# Tuning a nanobody against an Odoribacter cupin

The target is the Cupin 2 conserved barrel domain protein from Odoribacter.

Target sequence: MKPENIFAQIAEAGEEEQFDLLFKSPNCRIDRIVSSGHSSPKGFWYDQENDEFILLIQGEATLEFEDRKVTLKKGDYLHIPKNCKHRLDSTSIEPVCVWLCVFDIE

Starting nanobody, numbered sequentially along the chain: EVQLVESGGGLVQPGRSLTLSCAASGFSSSIKFVGWYRQAPGKQRELVAAILLGRTGYADSVKGRFTISRDNAKNSIYLQMNSLRPEDTALYYCAAGRGRYSKGLYWGQGTQVTVSS

Predicted complex (target, then binder):
Amino acid sequence: MKPENIFAQIAEAGEEEQFDLLFKSPNCRIDRIVSSGHSSPKGFWYDQENDEFILLIQGEATLEFEDRKVTLKKGDYLHIPKNCKHRLDSTSIEPVCVWLCVFDIE
Amino acid sequence: EVQLVESGGGLVQPGRSLTLSCAASGFSSSIKFVGWYRQAPGKQRELVAAILLGRTGYADSVKGRFTISRDNAKNSIYLQMNSLRPEDTALYYCAAGRGRYSKGLYWGQGTQVTVSS
Repeated sequence: MKPENIFAQIAEAGEEEQFDLLFKSPNCRIDRIVSSGHSSPKGFWYDQENDEFILLIQGEATLEFEDRKVTLKKGDYLHIPKNCKHRLDSTSIEPVCVWLCVFDIE
Repeated sequence: EVQLVESGGGLVQPGRSLTLSCAASGFSSSIKFVGWYRQAPGKQRELVAAILLGRTGYADSVKGRFTISRDNAKNSIYLQMNSLRPEDTALYYCAAGRGRYSKGLYWGQGTQVTVSS
């Protein structure tokens, strides 16, 4: 087995965020997400049946919940409970946002 | 390669429910997004519901009334539409691609939903 680096192979900013599967088991999925100025479409909310743990490894971002906005800085993490509506409000461009997301699966 | 075929549309009365189906084939591992869009006459096509890498999301306009689901065994994507309103009248499209902003989204031909008395 060979170690990999969460900062490797970050592409130039494009239309889409980068999504990379880092690990998957029957009960767990771990993704890297790279965002650069991206945000959720206006009026669109994630509302999912799975708990998610997010860690902002690099950059600065704002998430929107129904009742407030939450700003995350480098090293901040957050548990998003199942059925908690949220959207990505803003993400920094310099430096780009690098996220680690842990997602429970049924 | 990628093919999407919608079904389940029709004429329904307000307050009723309808289930749309999208038969999907030819997906590669690069397909990370599936979604339902709708377009009413004279309006722009809008994203209504989506699954992006297992994360589900919905437009405010369908506010707890619609549910997207996926059955990988049947290669099908569903949209359960409850408490239908005349404002939900539109041509509904199934879409898939690498992400929701990708200009390379694959589209079905659409299925018409009409909500009127």

Every structure and outcome here is computed, and none comes from a binding experiment.

## CDR2 and the target's strands

The first trial makes two edits, R55S and G57I. The binder's Arg55 forms salt bridges with target Asp31 and Glu52 and rests against Tyr46 and Phe103, close to the like-charged Arg29. Binder Gly57 grazes target residues Phe44 to Asp47. The variant is a far poorer predicted binder, with no reliable placement on the target. Gly57 sits between two residues that hydrogen-bond to the target's backbone, so a side chain there may disrupt the pairing. The starting design remains the baseline, the best design so far.

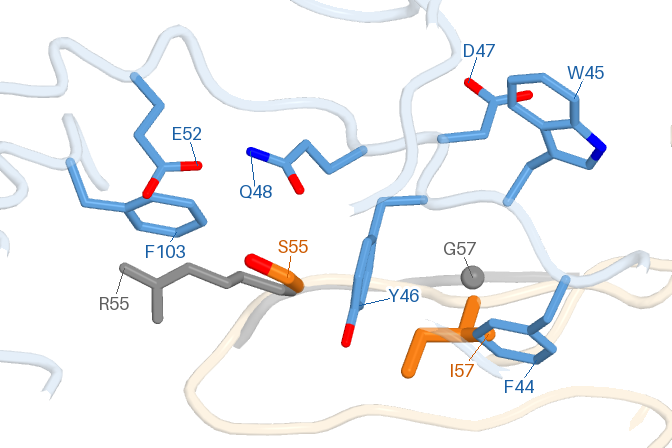
R55S and G57I overlaid on the baseline pose near target Tyr46 and Glu52, with old side chains gray, new ones orange and target residues blue. Here and below, any dashes link polar atoms that lie close in one sampled model; the text goes by what most predictions agree on, which may be fewer bonds.

Trial 2 combines L52A with R55G, trimming the leucine that touches target Phe19 and removing the arginine side chain. The prediction hardly moves. Both new residues only skim the target, so Arg55's salt bridges appear dispensable, perhaps because repulsion from target Arg29 offsets them.

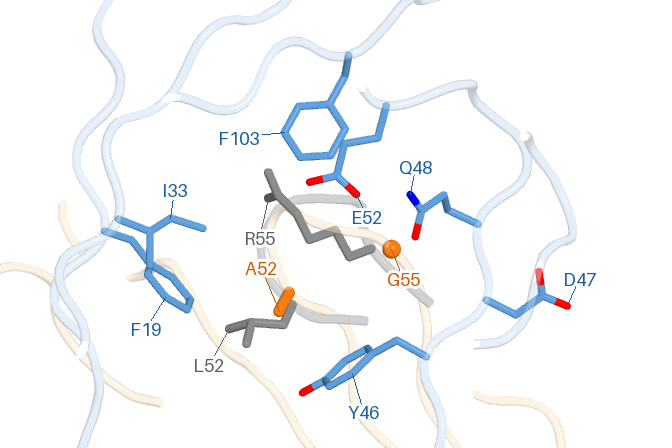
L52A and R55G beside target Phe19, Tyr46 and Glu52.

## CDR3 and CDR2 around target Pro41 and Tyr46

Trial 3 tests T56N and R100N. Binder Thr56 hydrogen-bonds to the backbone of target Asp47, while Arg100 in CDR3 touches target Pro41 and bonds to Tyr46. The variant comes out about level with the baseline. Asn56 keeps the backbone-to-backbone bond and Asn100 makes only glancing contacts, suggesting that neither original side chain is essential.

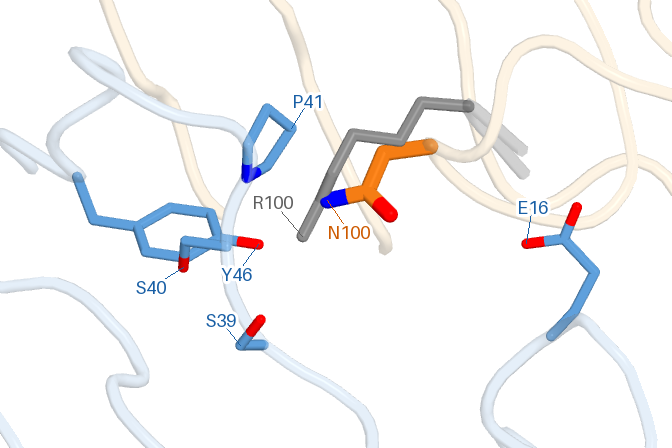
R100N with target Glu16, Pro41 and Tyr46.

In trial 4, G99P replaces a glycine that brushes target Glu16, and R100Y replaces the same arginine. The calculation disfavors the pair. Tyr100 finds no lasting partner, and binder Tyr101 loses its hydrogen bonds to target Glu16 and Ser39. A rigid proline next to a bulky ring may distort the loop.

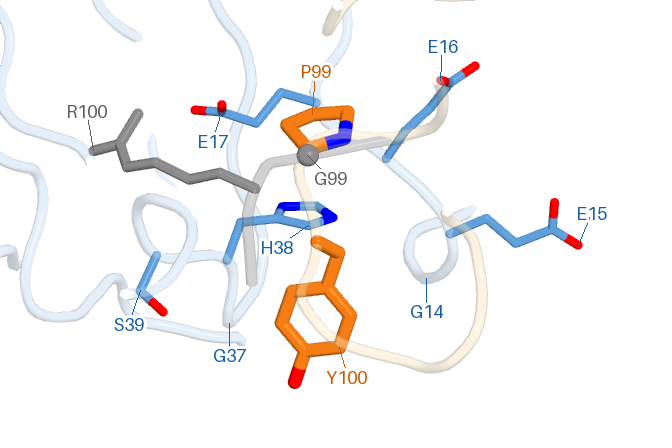
G99P and R100Y near target Glu16 and Ser39, with the baseline overlaid on the new pose.

Trial 5 applies A50V to the alanine lying against target Phe44, and R55N to the salt-bridging arginine. It comes out far behind in the prediction, and no dependable complex emerges. Since position 55 can tolerate losing its side chain, crowding by the branched valine is a plausible cause, though the asparagine cannot be cleared.

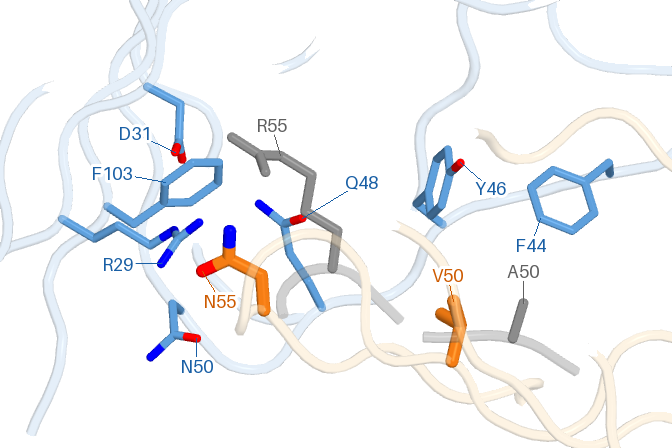
A50V and R55N with target Asp31, Phe44 and Tyr46.

Trial 6 repeats R55G, now with Y58L. Binder Tyr58 pairs its backbone with target Trp45 and leans on Asp47. Predicted binding is essentially unchanged. Leu58 keeps the backbone bond, which needs no aromatic ring, and a new salt bridge from binder Arg98 to target Glu16 may make up for lost contacts.

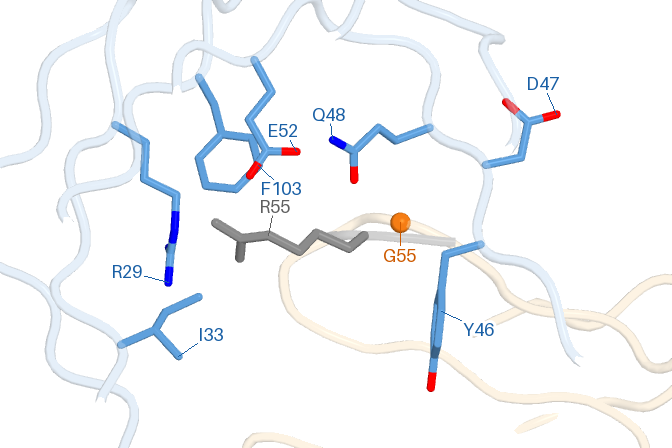
R55G near target Arg29, Asp47 and Gln48.

## The loops facing target Glu16 and Phe19

Trial 7 introduces L52M and G99R, changing the leucine on target Phe19 and the glycine beside target Glu16. The result is a poorer predicted binder. Arg99 reaches Glu16, but Met52 holds no stable contact and binder Ala50 leaves target Phe44. The gain in CDR3 may not repay the looser packing in CDR2.

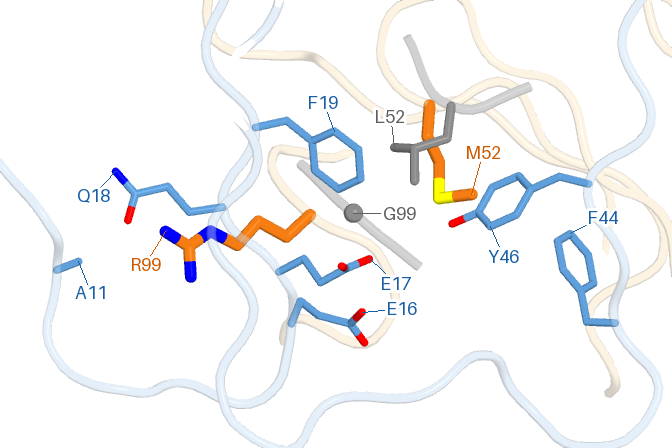
L52M and G99R among target Glu16, Phe19 and Phe44.

Trial 8 pairs R55M with Y101E. Arg55 sits among mixed target charges, while Tyr101 covers target Glu15, Glu16 and Pro41 and bonds to Glu16 and Ser39. The calculation favors this variant, and both edits enter the baseline. Met55 settles against target Tyr46 and Gln48, binder Leu52 also gains contact with Tyr46, and Glu101 keeps the bond to the Ser39 backbone. Methionine plausibly suits the aromatic surface without bringing a positive charge near target Arg29, but either edit could be responsible.

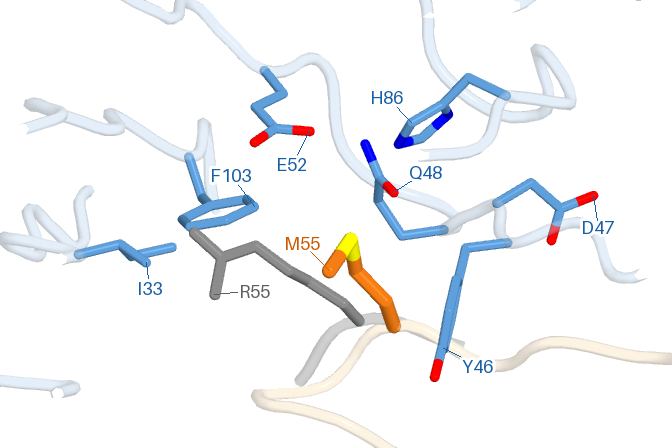
R55M with target Tyr46, Gln48 and Glu52.

## The target surface from Phe44 to Asn50

Trial 9 makes T56I and G57N, where Thr56 pairs with the backbone of target Asp47 and Gly57 skims target Phe44 to Tyr46. The variant is strongly disfavored by the calculation and cannot be placed with confidence. Position 56 has already accepted a substitution, so suspicion again falls on losing the glycine.

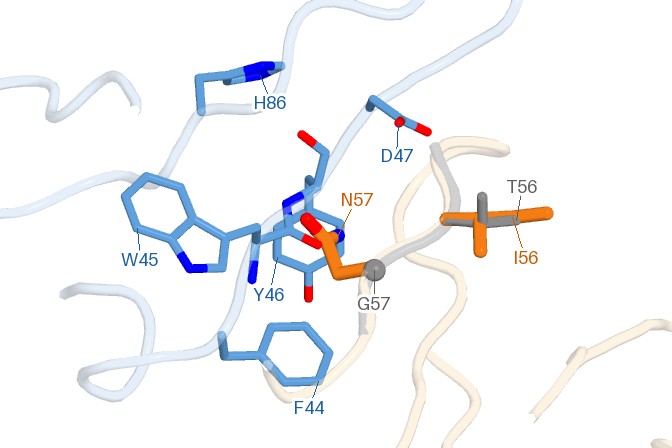
T56I and G57N superimposed on the baseline pose along target Phe44 to Asp47.

In trial 10, G54I and G104Y replace glycines that scarcely reach target Gln48 and Glu16, respectively. This design comes out ahead in the prediction and becomes the baseline. Ile54 nestles against target Asn50 and Phe103, Tyr104 lies on Glu16, and binder Arg98 forms a salt bridge with that same glutamate. Both new side chains seem to fill unused space, although their contributions cannot be separated.

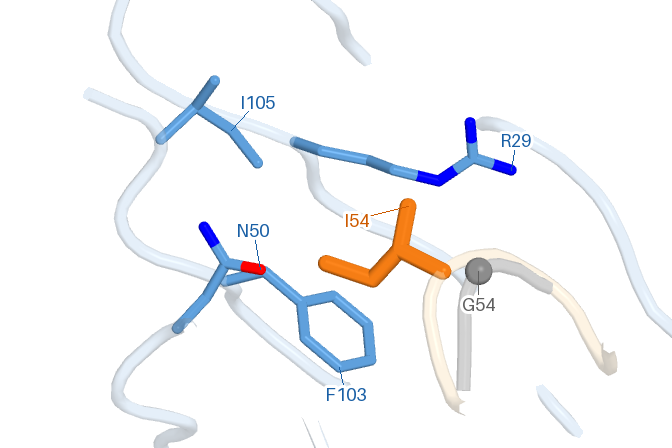
G54I beside target Asn50, Phe103 and Ile105.

## The CDR2 tip and binder position 104

Trial 11 shortens both of those side chains, on target Phe103 and Glu16, through I54V and Y104G. It is a poorer predicted binder than the new baseline. Val54 retains Phe103 but misses target Asn50, and Gly104 hardly meets Glu16, consistent with a benefit from bulk at one or both sites.

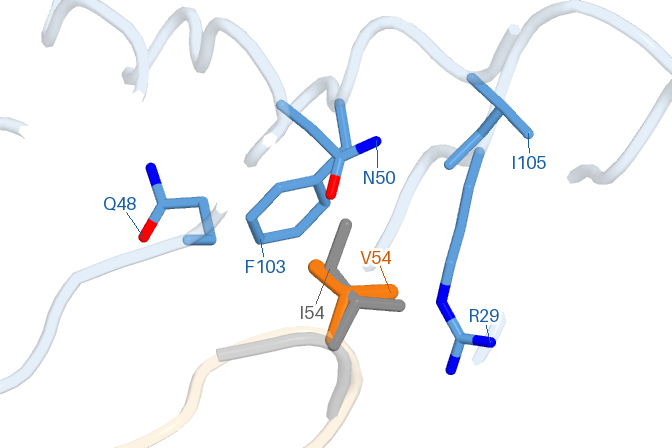
I54V with target Asn50 and Phe103.

Trial 12 combines L53W, at a leucine touching target Phe19 and Asp31, with Y104K, at the tyrosine on target Glu16. The pair falls behind in the prediction. Trp53 adds contact with target Asp20 and a hydrogen bond to Asp31, while Lys104 keeps Glu16 and bonds to the backbone of target Gly14. However, binder Ile54 and Met55 lose target Asn50 and Gln48, so the large ring may gain its contacts by displacing its neighbors.

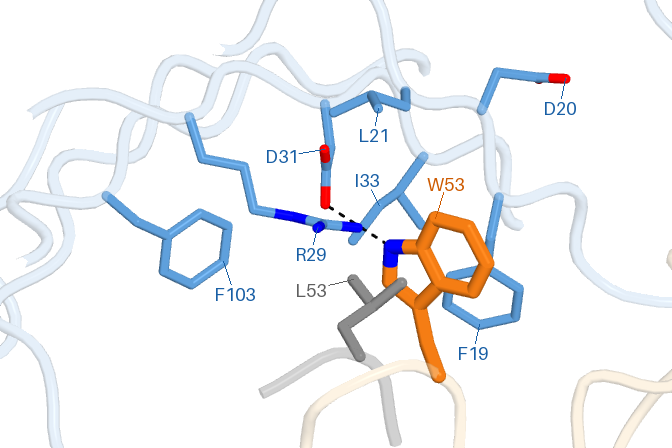
L53W near target Phe19, Asp20 and Asp31.

## Target Glu16, Glu17 and the CDR2 face

Trial 13 tests R100G and Y104I. In this baseline, Arg100 forms a salt bridge with target Glu17, and Tyr104 covers target Glu16. The calculation finds little difference, so neither edit is kept. Neither new residue engages the target firmly, but binder Arg98 now lies against Glu16 and binder Glu101 reaches target Pro41 and Tyr46. The loop may compensate by rearranging.

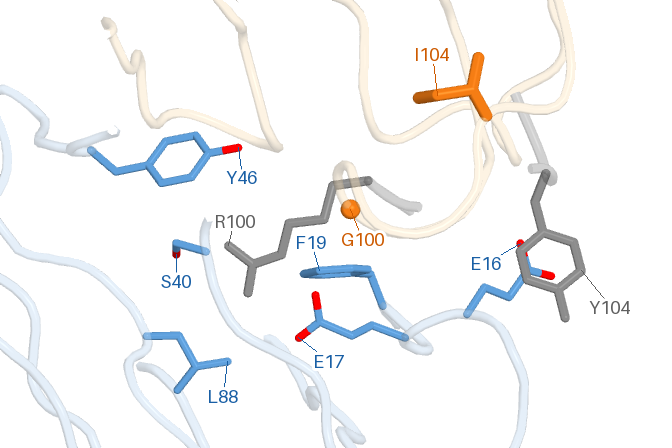
R100G and Y104I with target Glu16, Glu17 and Phe19.

Trial 14 joins G57N to R98V, altering the glycine beside target Trp45 and the arginine paired with target Glu16. The variant is a much poorer predicted binder, lacking a trustworthy bound arrangement. Losing the salt bridge may contribute, but the starting design docks without it, making position 57 the likelier cause.

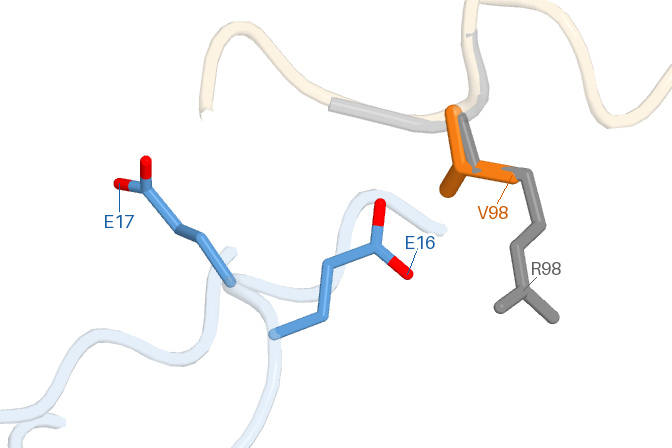
R98V overlaid on the baseline pose next to target Glu16 and Glu17.

In trial 15, G57N changes that glycine again, while Y104D replaces the ring on target Glu16. The prediction puts this pair far behind, with no convincing complex. Aspartate could repel the glutamate, yet every variant lacking Gly57 fares similarly, whatever its second edit.

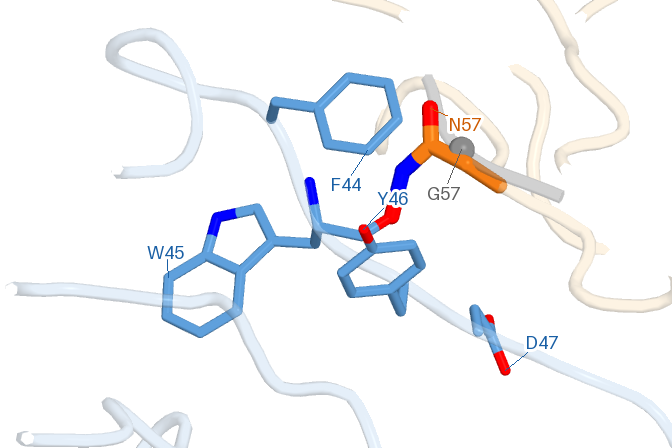
G57N alongside target Phe44, Trp45, Tyr46 and Asp47.

Trial 16 applies M55R to the methionine on target Tyr46 and Gln48, and Y104G to the tyrosine on target Glu16. The combination is disfavored by the calculation. Arg55 keeps the methionine's partners and adds target Phe103 and a salt bridge to Glu52. Gly104 gives up the packing, however, and binder Glu101 loses its hydrogen bonds to target Glu17 and His38. These CDR3 losses may outweigh the salt bridge, or burying the arginine's charge may itself be costly.

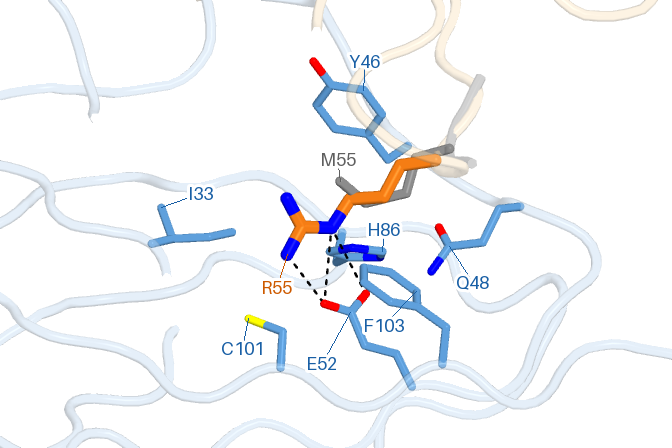
M55R with target Tyr46, Gln48, Glu52 and Phe103.

## The whole interface

The best design is that of trial 10, carrying G54I, R55M, Y101E and G104Y. It is a far better predicted binder than the start, and its interface is modelled with confidence.

Final sequence: EVQLVESGGGLVQPGRSLTLSCAASGFSSSIKFVGWYRQAPGKQRELVAAILLIMTGYADSVKGRFTISRDNAKNSIYLQMNSLRPEDTALYYCAAGRGRESKYLYWGQGTQVTVSS

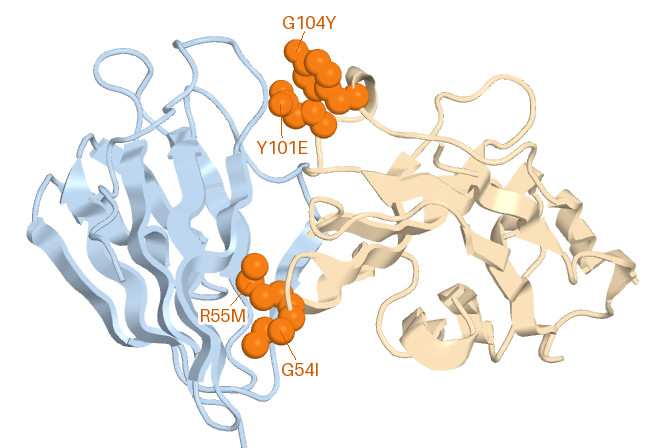
The final complex, with the target pale blue, the binder pale orange and side chains that differ from the start as orange spheres.

The predictions favor a binder whose backbone at positions 56, 58 and 60 pairs with target Asp47, Trp45 and Gly43, with glycine at binder position 57. Around this pairing they favor nonpolar side chains: Leu47 and a small Ala50 on target Phe44, Leu52 and Leu53 on target Phe19, Ile54 on target Phe103, and Met55 on target Tyr46.

In CDR3, the preferred design meets target Glu16 with a positive Arg98 and an aromatic Tyr104, while its Glu101 hydrogen-bonds to target His38 and the Glu17 backbone. Binder positions 56, 58 and 100 tolerate some change.

Because the edits come in pairs, advice on single positions is an inference. The predictions argue most consistently against a side chain at binder position 57, and more tentatively against valine at 50, tryptophan at 53, replacing Gly99, or stripping position 104 back to glycine.